# A minibinder for a cold shock domain-containing protein

A leucine on a short helix stands out in this site, with a glycine, an alanine and a second leucine forming a nonpolar patch around it. The target is a cold shock domain-containing protein from a Chloroflexota bacterium, and the binder is a helical miniprotein of 67 residues.

Target: MAKVSDRYLTCRTCGNTFLYTVRAQRADRLAQRPQPAQCPGCLALDTLTVRHAGTLTRYNRSRGFGFIRDDDGQTVFVHASELGARRGMAPTMGTRLTYYVEQSERGPRACGVRPEEH

Starting binder: NPDYLEEMRKFLEELKKISPEERRLMIQFLRIMREHIIEMMKRDPKETFRQLLQHLRRLRRLVRRRR

Predicted complex (target, then binder):
Amino acid sequence: MAKVSDRYLTCRTCGNTFLYTVRAQRADRLAQRPQPAQCPGCLALDTLTVRHAGTLTRYNRSRGFGFIRDDDGQTVFVHASELGARRGMAPTMGTRLTYYVEQSERGPRACGVRPEEH
Amino acid sequence: NPDYLEEMRKFLEELKKISPEERRLMIQFLRIMREHIIEMMKRDPKETFRQLLQHLRRLRRLVRRRR
């Protein structure tokens, strides 16, 4: 009987063999994502320790926060304090940013925010 | 089966060395990895601790580079 089953893949970053469960396979198929090339551990470390890039898509000036559309497709909260409060140089919609992502009780948030360099 | 105890010991020894910044990141790492770790512990505890130690050591190197 040919059933979908758990698979083991090799991580391109650390070389470890990692479990690719039926649940994960189904989720990737439904979201039209490719088969993972990195183990969950390396992906988690990249998320936590590598700079992400994204575009500022919303900003509420009166409330002091905004949202970044990360290049990986997720939406990331950003507080105004991360965007620099320089007079006449406030960020505009569509500004490209780099940052680290931290998980909070309200979801992912950006820190260490910088303008993306050319 | 005690064959994973040495790998567990190595991981715990490395945890004693981490800084507050590394600890905050490791907590977030473990939250993300929770379901994966649980499933892997059922299948191969020794390999699970080996990989956890490897990732913890990599995390520590990456934090040093950020500074």

The binder's second and third helices straddle the target's L45 and reach the strands on either side. All structures and outcomes here are computed by prediction, and none is measured in an assay. Each round mutates the best design so far, initially the starting binder.

## The central helix and its flanking strands

Round 1 is L25→K + R58→E + R61→E. Binder L25 grazes target L48, R58 lies against target L45 and forms a salt bridge with D46, and R61 has no lasting contact. The sequence containing these mutations is predicted to bind about as tightly as before, and is not kept. K25 hydrogen-bonds to the backbone of target L48 and meets Y100, while E58 still covers L45. The bridge to D46 may be dispensable, or the new contacts may offset its loss.

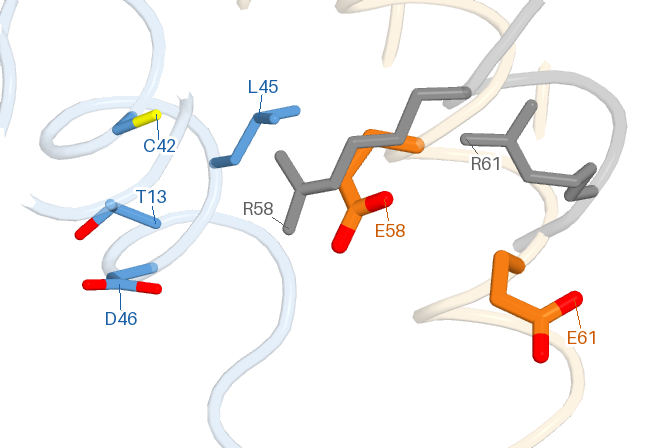
R58→E and R61→E near target T13, C42, L45 and D46, with old side chains gray, new ones orange and target residues blue. In every panel, a dashed line is a polar contact in that particular model; some don't hold up in repeat predictions, and the text doesn't count them.

Round 2 is R43→D + Q54→E + L59→Q. Binder R43 pairs with target D6 and rests on L19, Q54 hydrogen-bonds to target N16, and L59 sits against target L45. The computed verdict is strongly destabilizing for binding. D43 trades its contacts for a hydrogen bond to target Y8, and E54 keeps N16. Q59 still touches target L45, but binder F29 and H55 leave it. An acid near D6 and an amide against a leucine are both plausible costs.

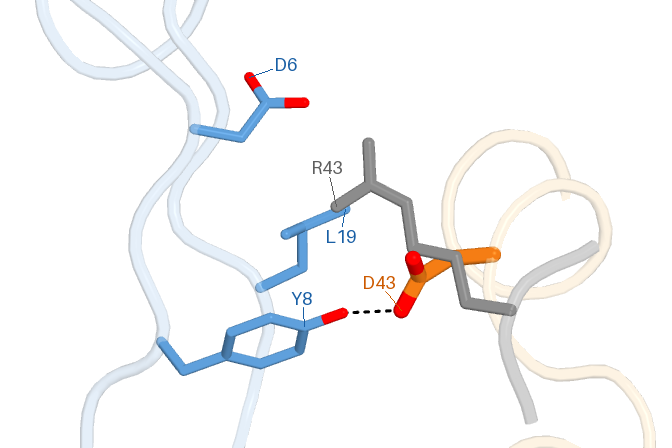
R43→D with target D6, Y8 and L19.

Round 3 is E47→A + Q51→F + L62→N. Binder E47 brushes target N16, Q51 lies on N16 and hydrogen-bonds to the backbone of T17, and L62 touches target T49. The binder bearing these mutations is predicted to stick far worse than the best design so far. N62 adds a hydrogen bond to target T49, but F51 cannot make the one to T17, and binder R43 loses target D6. The strand edge may want a polar partner.

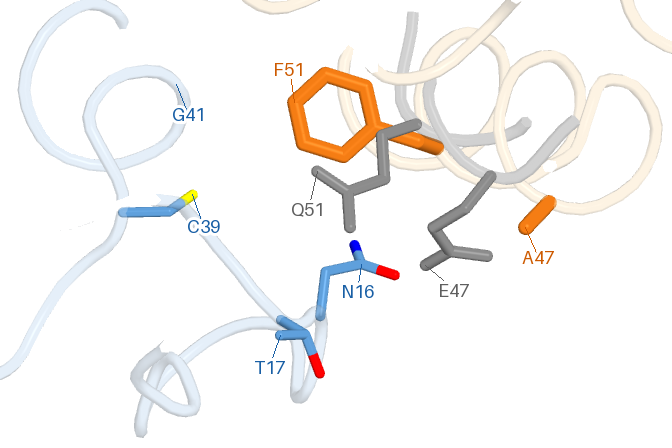
Q51→F and E47→A with target N16, T17, C39 and G41.

Round 4 is L25→F + Q28→E + E47→F. Binder L25 and E47 make only glancing contacts, while Q28 lies against target L48 and Q103 and hydrogen-bonds to the latter's backbone. All told, the variant is modelled to bind more weakly. F25 settles on target L48 and Y100, but E28 loses the backbone bond and binder R50 releases target N16. Placing an acid near target E102 may contribute.

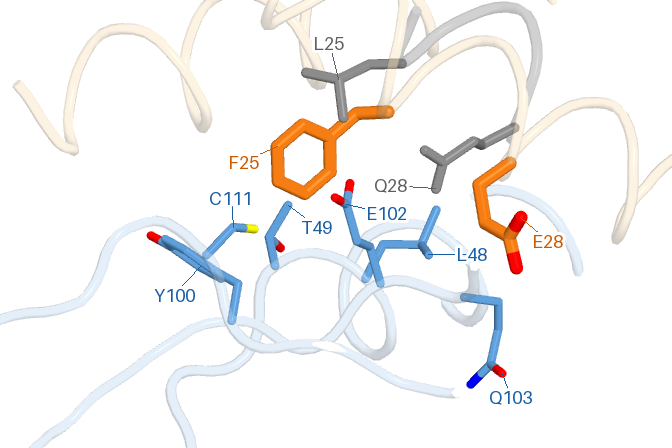
Q28→E and L25→F with target L48, Y100, E102 and Q103.

Round 5 is F29→I + E39→D + R58→L. Binder F29 covers target G41, A44 and L45, E39 rests on target L19, and R58 contacts target L45 and D46. For predicted binding, the combination is essentially inconsequential, and it is left behind. I29 shifts to target A44, L45 and L48, L58 stays on L45, and D39 only skims L19. The patch seems to accept other nonpolar shapes.

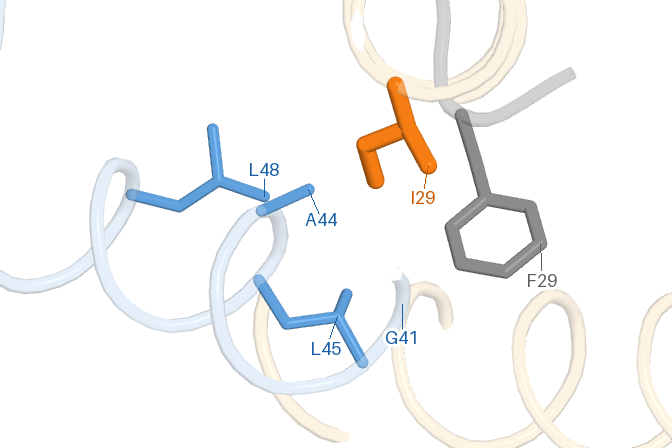
F29→I with target G41, A44, L45 and L48.

Round 6 is F29→L + R43→Q + L59→H. Binder F29 and L59 share target L45, and R43 pairs with target D6. Given these mutations, the variant is expected to fall short of the best design so far in binding. L29 touches the same residues as I29 did, which points suspicion elsewhere. Q43 exchanges the salt bridge for a hydrogen bond to target Y8, and H59 puts a polar ring on target L45 as binder H55 withdraws.

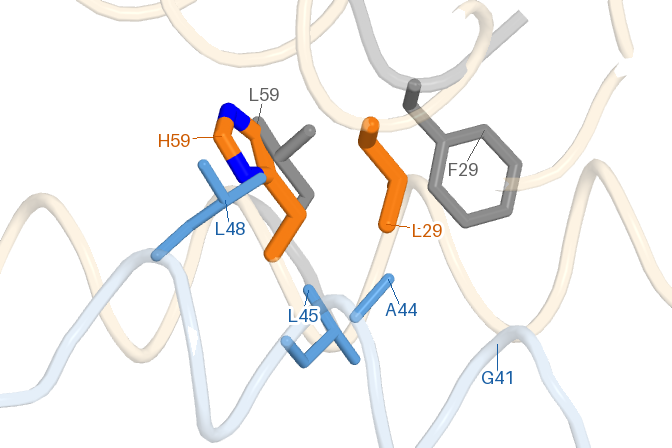
F29→L and L59→H with target G41, A44, L45 and L48.

Round 7 is Q28→K + R58→M + R66→G. Binder Q28 contacts target L48 and Q103, R58 contacts target L45 and D46, and R66 leans on target Y100. Predicted binding is about as tight as before, so the starting binder stays. K28 forms a salt bridge with target E102, M58 spreads over target C14, C42 and L45, and binder E21 engages target R51 and Y100. These gains may merely balance the contacts given up.

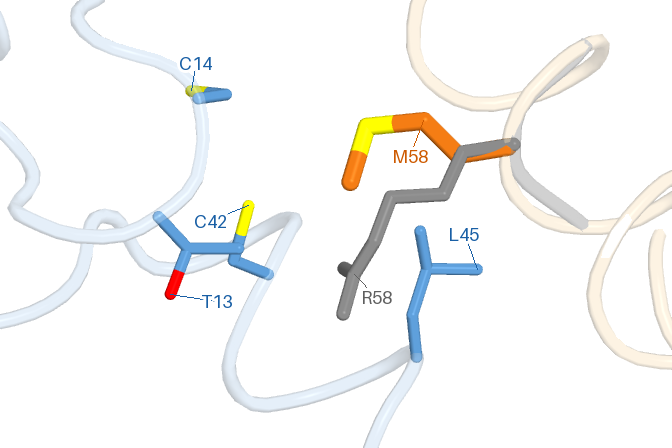
R58→M with target T13, C14, C42 and L45, the old binder laid onto the new pose.

Round 8 is Q28→T + R43→F + Q54→K. Binder Q28 and Q54 hydrogen-bond to target Q103 and N16 respectively, and R43 holds target D6 and L19. The modelled effect is destabilizing for binding. T28 bonds to target E102, and K54 to N16 and the backbone of C14, but F43 finds no stable partner. Its lost anchor is a likely cost, as is binder H36 leaving target P40.

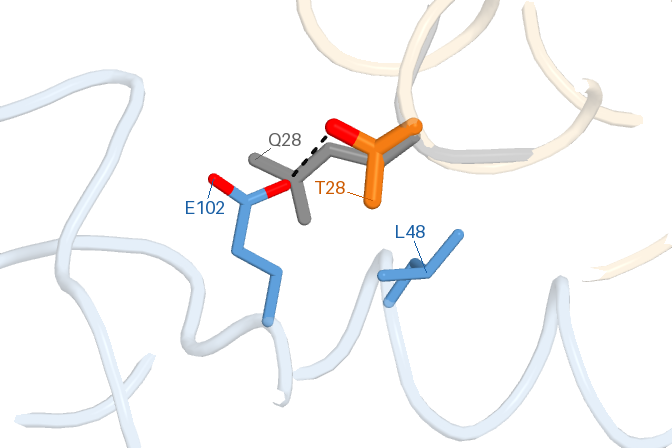
Q28→T with target L48 and E102, the old binder laid onto the new pose.

Round 9 is E39→K + M40→L + L59→K. Binder E39 rests on target L19, M40 grazes it, and L59 meets target L45. This binder is predicted to stick less well than the best design so far. It docks in a different pose, with none of the new side chains holding the target. A charge facing L45 could be responsible, though the rearrangement obscures the cause.

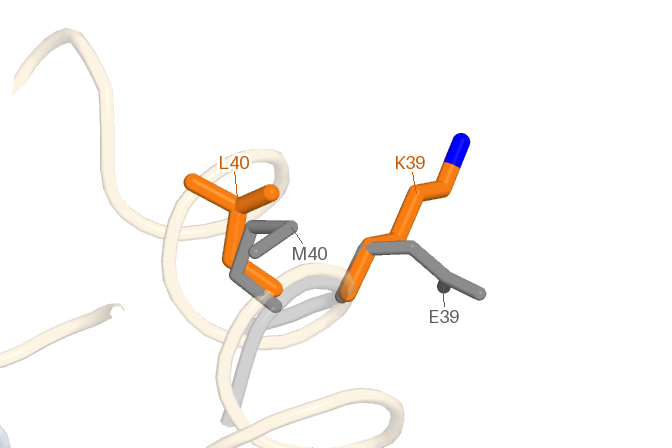
E39→K and M40→L, the old binder laid onto the new pose, with no target residue near enough to draw.

Round 10 is Q28→K + L53→I + L62→R. Binder Q28 contacts target L48 and Q103, L53 has no regular partner, and L62 touches target T49. Overall, the variant is computed to bind much the same, and is not adopted. R62 lies along target L45, hydrogen-bonds to T49 and pairs with D46. Binder R58 loses D46 meanwhile, so one arginine may simply be replacing another.

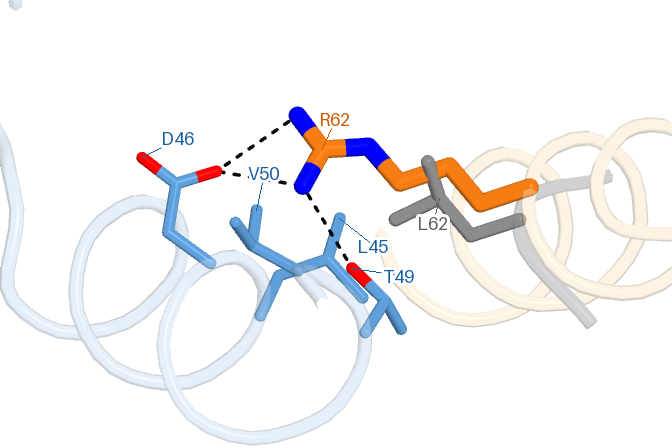
L62→R with target L45, D46, T49 and V50.

Round 11 is S19→T + Q28→K + R65→A. Of the original binder residues, only Q28 consistently touches the target, at L48 and Q103. The mutations are of little consequence for predicted binding and are set aside. K28 keeps only target L48, while T19 and A65 stay out of contact. The hydrogen bond to target Q103 appears expendable.

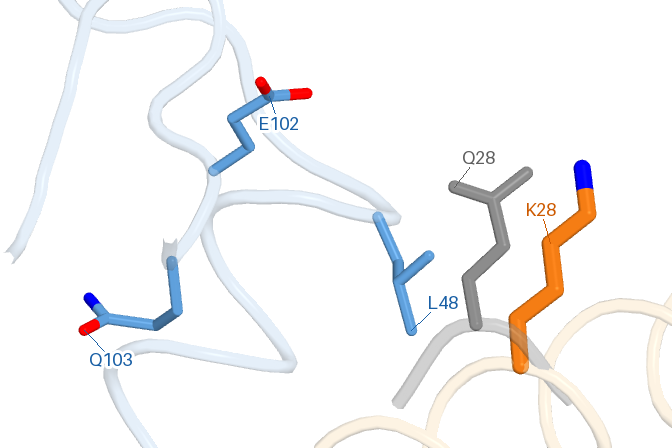
Q28→K with target L48, E102 and Q103.

Round 12 is F29→H + M40→L + Q51→Y. Binder F29 covers target G41, A44 and L45, M40 brushes target L19, and Q51 bonds to the backbone of target T17. The variant is expected to bind less well than the best design so far. H29 and Y51 both hydrogen-bond to the backbone of target G41, but the T17 bond disappears and binder Q28 and I32 leave target L48. New polar contacts seem a poor exchange for nonpolar cover here.

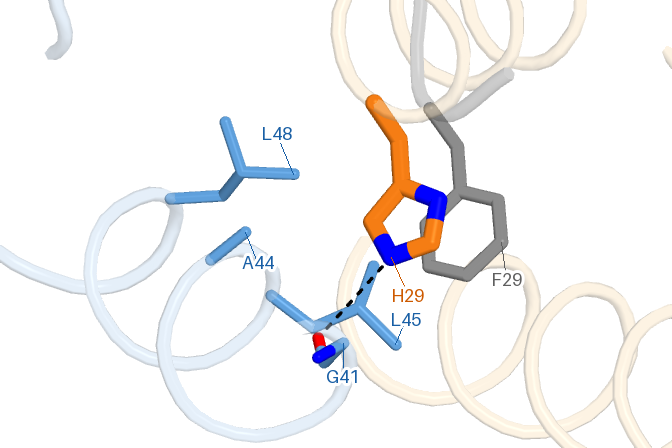
F29→H with target G41, A44, L45 and L48.

## The L19 strand and the Y100 face

Round 13 is R24→M + H36→Y + L62→R. Binder R24 has no lasting contact, H36 lies on target L19 and P40, and L62 touches target T49. The resulting sequence is predicted to bind more tightly and becomes the best design so far. M24 reaches target C111, Y36 adds a hydrogen bond to the backbone of target L19, and R62 bonds to target D46, T49 and the L45 backbone. Since L62→R came with no gain in round 10, M24 and Y36 are the likelier sources, though neither is isolated.

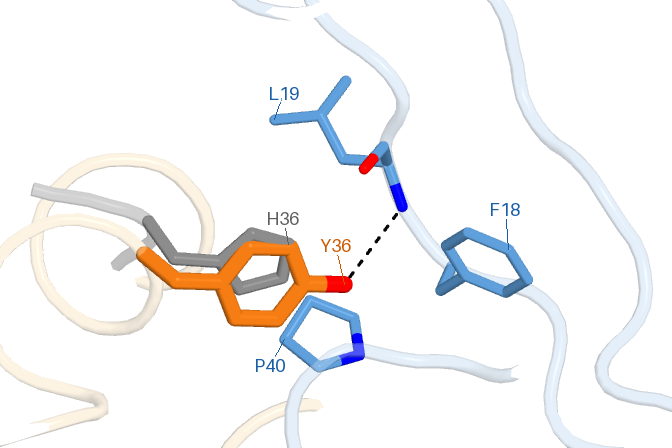
H36→Y with target F18, L19 and P40.

Round 14 is I32→E + R43→K + L59→W. Binder I32 sits against target A44 and L48, R43 holds target D6 and L19, and L59 meets target L45. The prediction is a large destabilization of binding. K43 preserves both contacts, whereas E32 scarcely reaches its partners and W59 extends to target T49. An acid on the nonpolar patch, or crowding by tryptophan, probably matters more than the lysine.

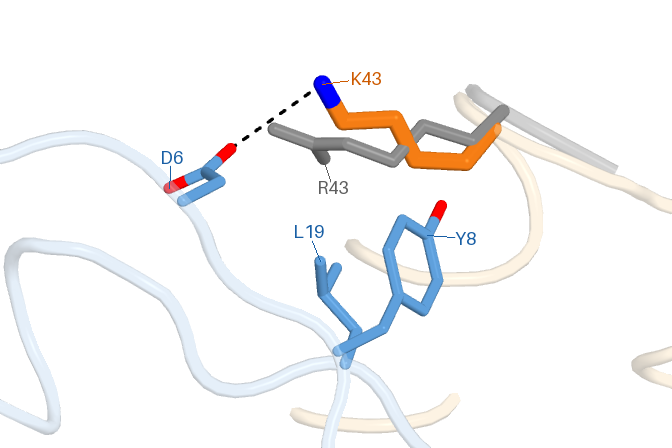
R43→K with target D6, Y8 and L19.

Round 15 is Y36→W + R50→A + L59→A. Binder Y36 contacts target L19 and P40, R50 hydrogen-bonds to target N16, and L59 rests on target L45. In the model, this binder sticks far worse than the best design so far. W36, lacking the hydroxyl, retains only target P40. A50 loses its contact and A59 hardly reaches target L45, so the loss may be spread across all these positions.

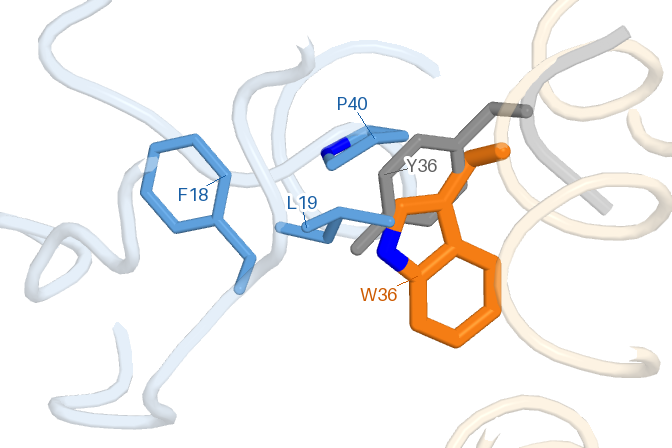
Y36→W with target F18, L19 and P40.

Round 16 is I38→R + R66→N + R67→Q. Binder R66 now lies against target R51, while I38 and R67 have no consistent partners. Taken together, the mutations give stronger predicted binding, and all are carried forward. N66 stays on target R51 and hydrogen-bonds to Y100, to the T49 backbone and, through its own backbone, to R114. Q67 grazes target R114 and R38 makes no contact. The short amide seems to fit well, and removing positive charge near the target's arginines may also help.

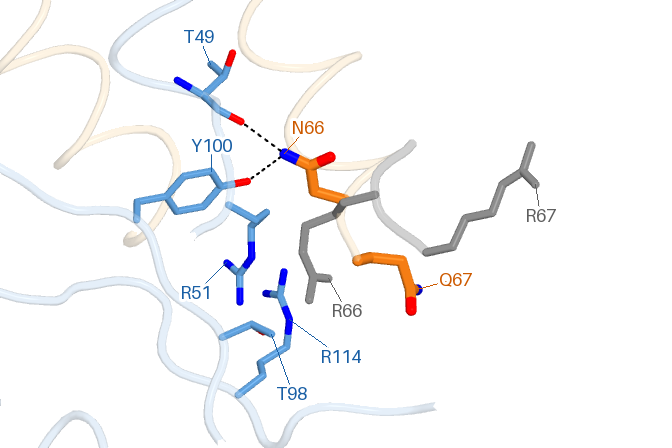
R66→N and R67→Q with target T49, R51, Y100 and R114.

Round 17 is M24→H + V63→F + N66→Y. Binder M24 lies on target E102 and C111, V63 skims target Y100, and N66 bonds to target T49, Y100 and R114. For predicted binding, the combination is very harmful. H24 adds a hydrogen bond to target E102 and F63 presses on Y100, but Y66 keeps only R51. Binder E21 also loses target Y100 and R114, suggesting that bulky rings disrupt this polar network.

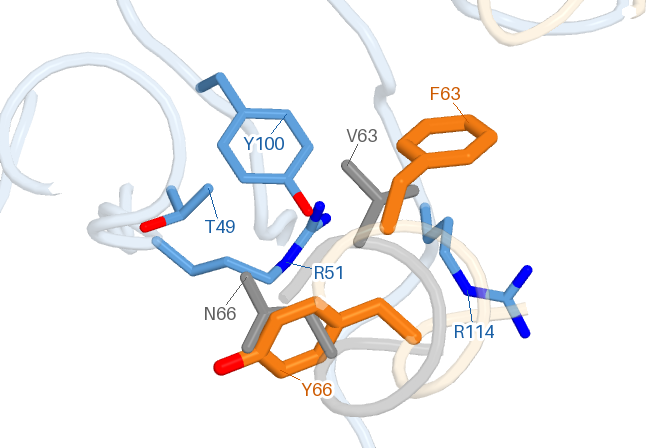
N66→Y and V63→F with target T49, R51, Y100 and R114.

Round 18 is D3→A + E7→D + R58→M. Binder D3 and E7 sit on the first helix without lasting contacts, and R58 rests on target L45. The variant is expected to roughly equal the best design so far in binding, and is not kept. M58 again covers target C14, C42 and L45, while binder R62 loses its hydrogen bond to target T49. Position 58 appears tolerant, with every variant tried still touching L45.

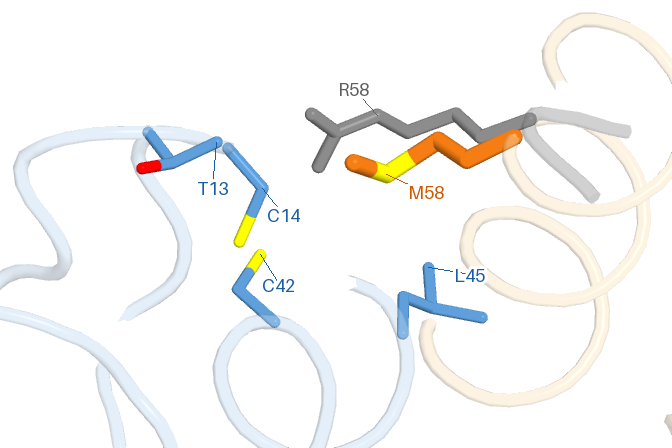
R58→M with target T13, C14, C42 and L45.

## What the site favors

The overall best design comes from round 16 and carries R24→M + H36→Y + I38→R + L62→R + R66→N + R67→Q. It is predicted to bind far better than the starting binder, with a confidently modelled interface.

Final binder: NPDYLEEMRKFLEELKKISPEERMLMIQFLRIMREYIREMMKRDPKETFRQLLQHLRRLRRRVRRNQ

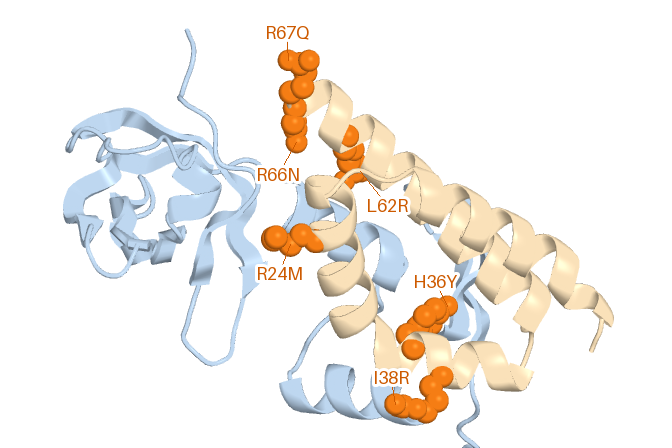
The final complex, with the target pale blue, the binder pale orange and the side chains that differ from the start as orange spheres.

The predictions favor nonpolar cover over the target's G41, A44, L45 and L48, supplied by binder F29, I32 and L59, with M33 alongside. Isoleucine also serves at 29, but every variant replacing L59 fares worse, although always in company with other mutations.

Around that core, they favor well-placed polar groups. Binder Y36 reaches the backbone of target L19, R43 pairs with target D6, and R50, Q51 and Q54 engage target N16 and T17. On the other flank, binder M24 covers target C111, R62 holds target D46 and T49, and the small amide of N66 fits among target T49, R51, Y100 and R114. Binder positions 28 and 58 leave more freedom.

The modelled outcomes argue against charged or polar side chains on the central patch, against giving up the positive charge at binder position 43, and against large rings in place of binder Q51 or N66.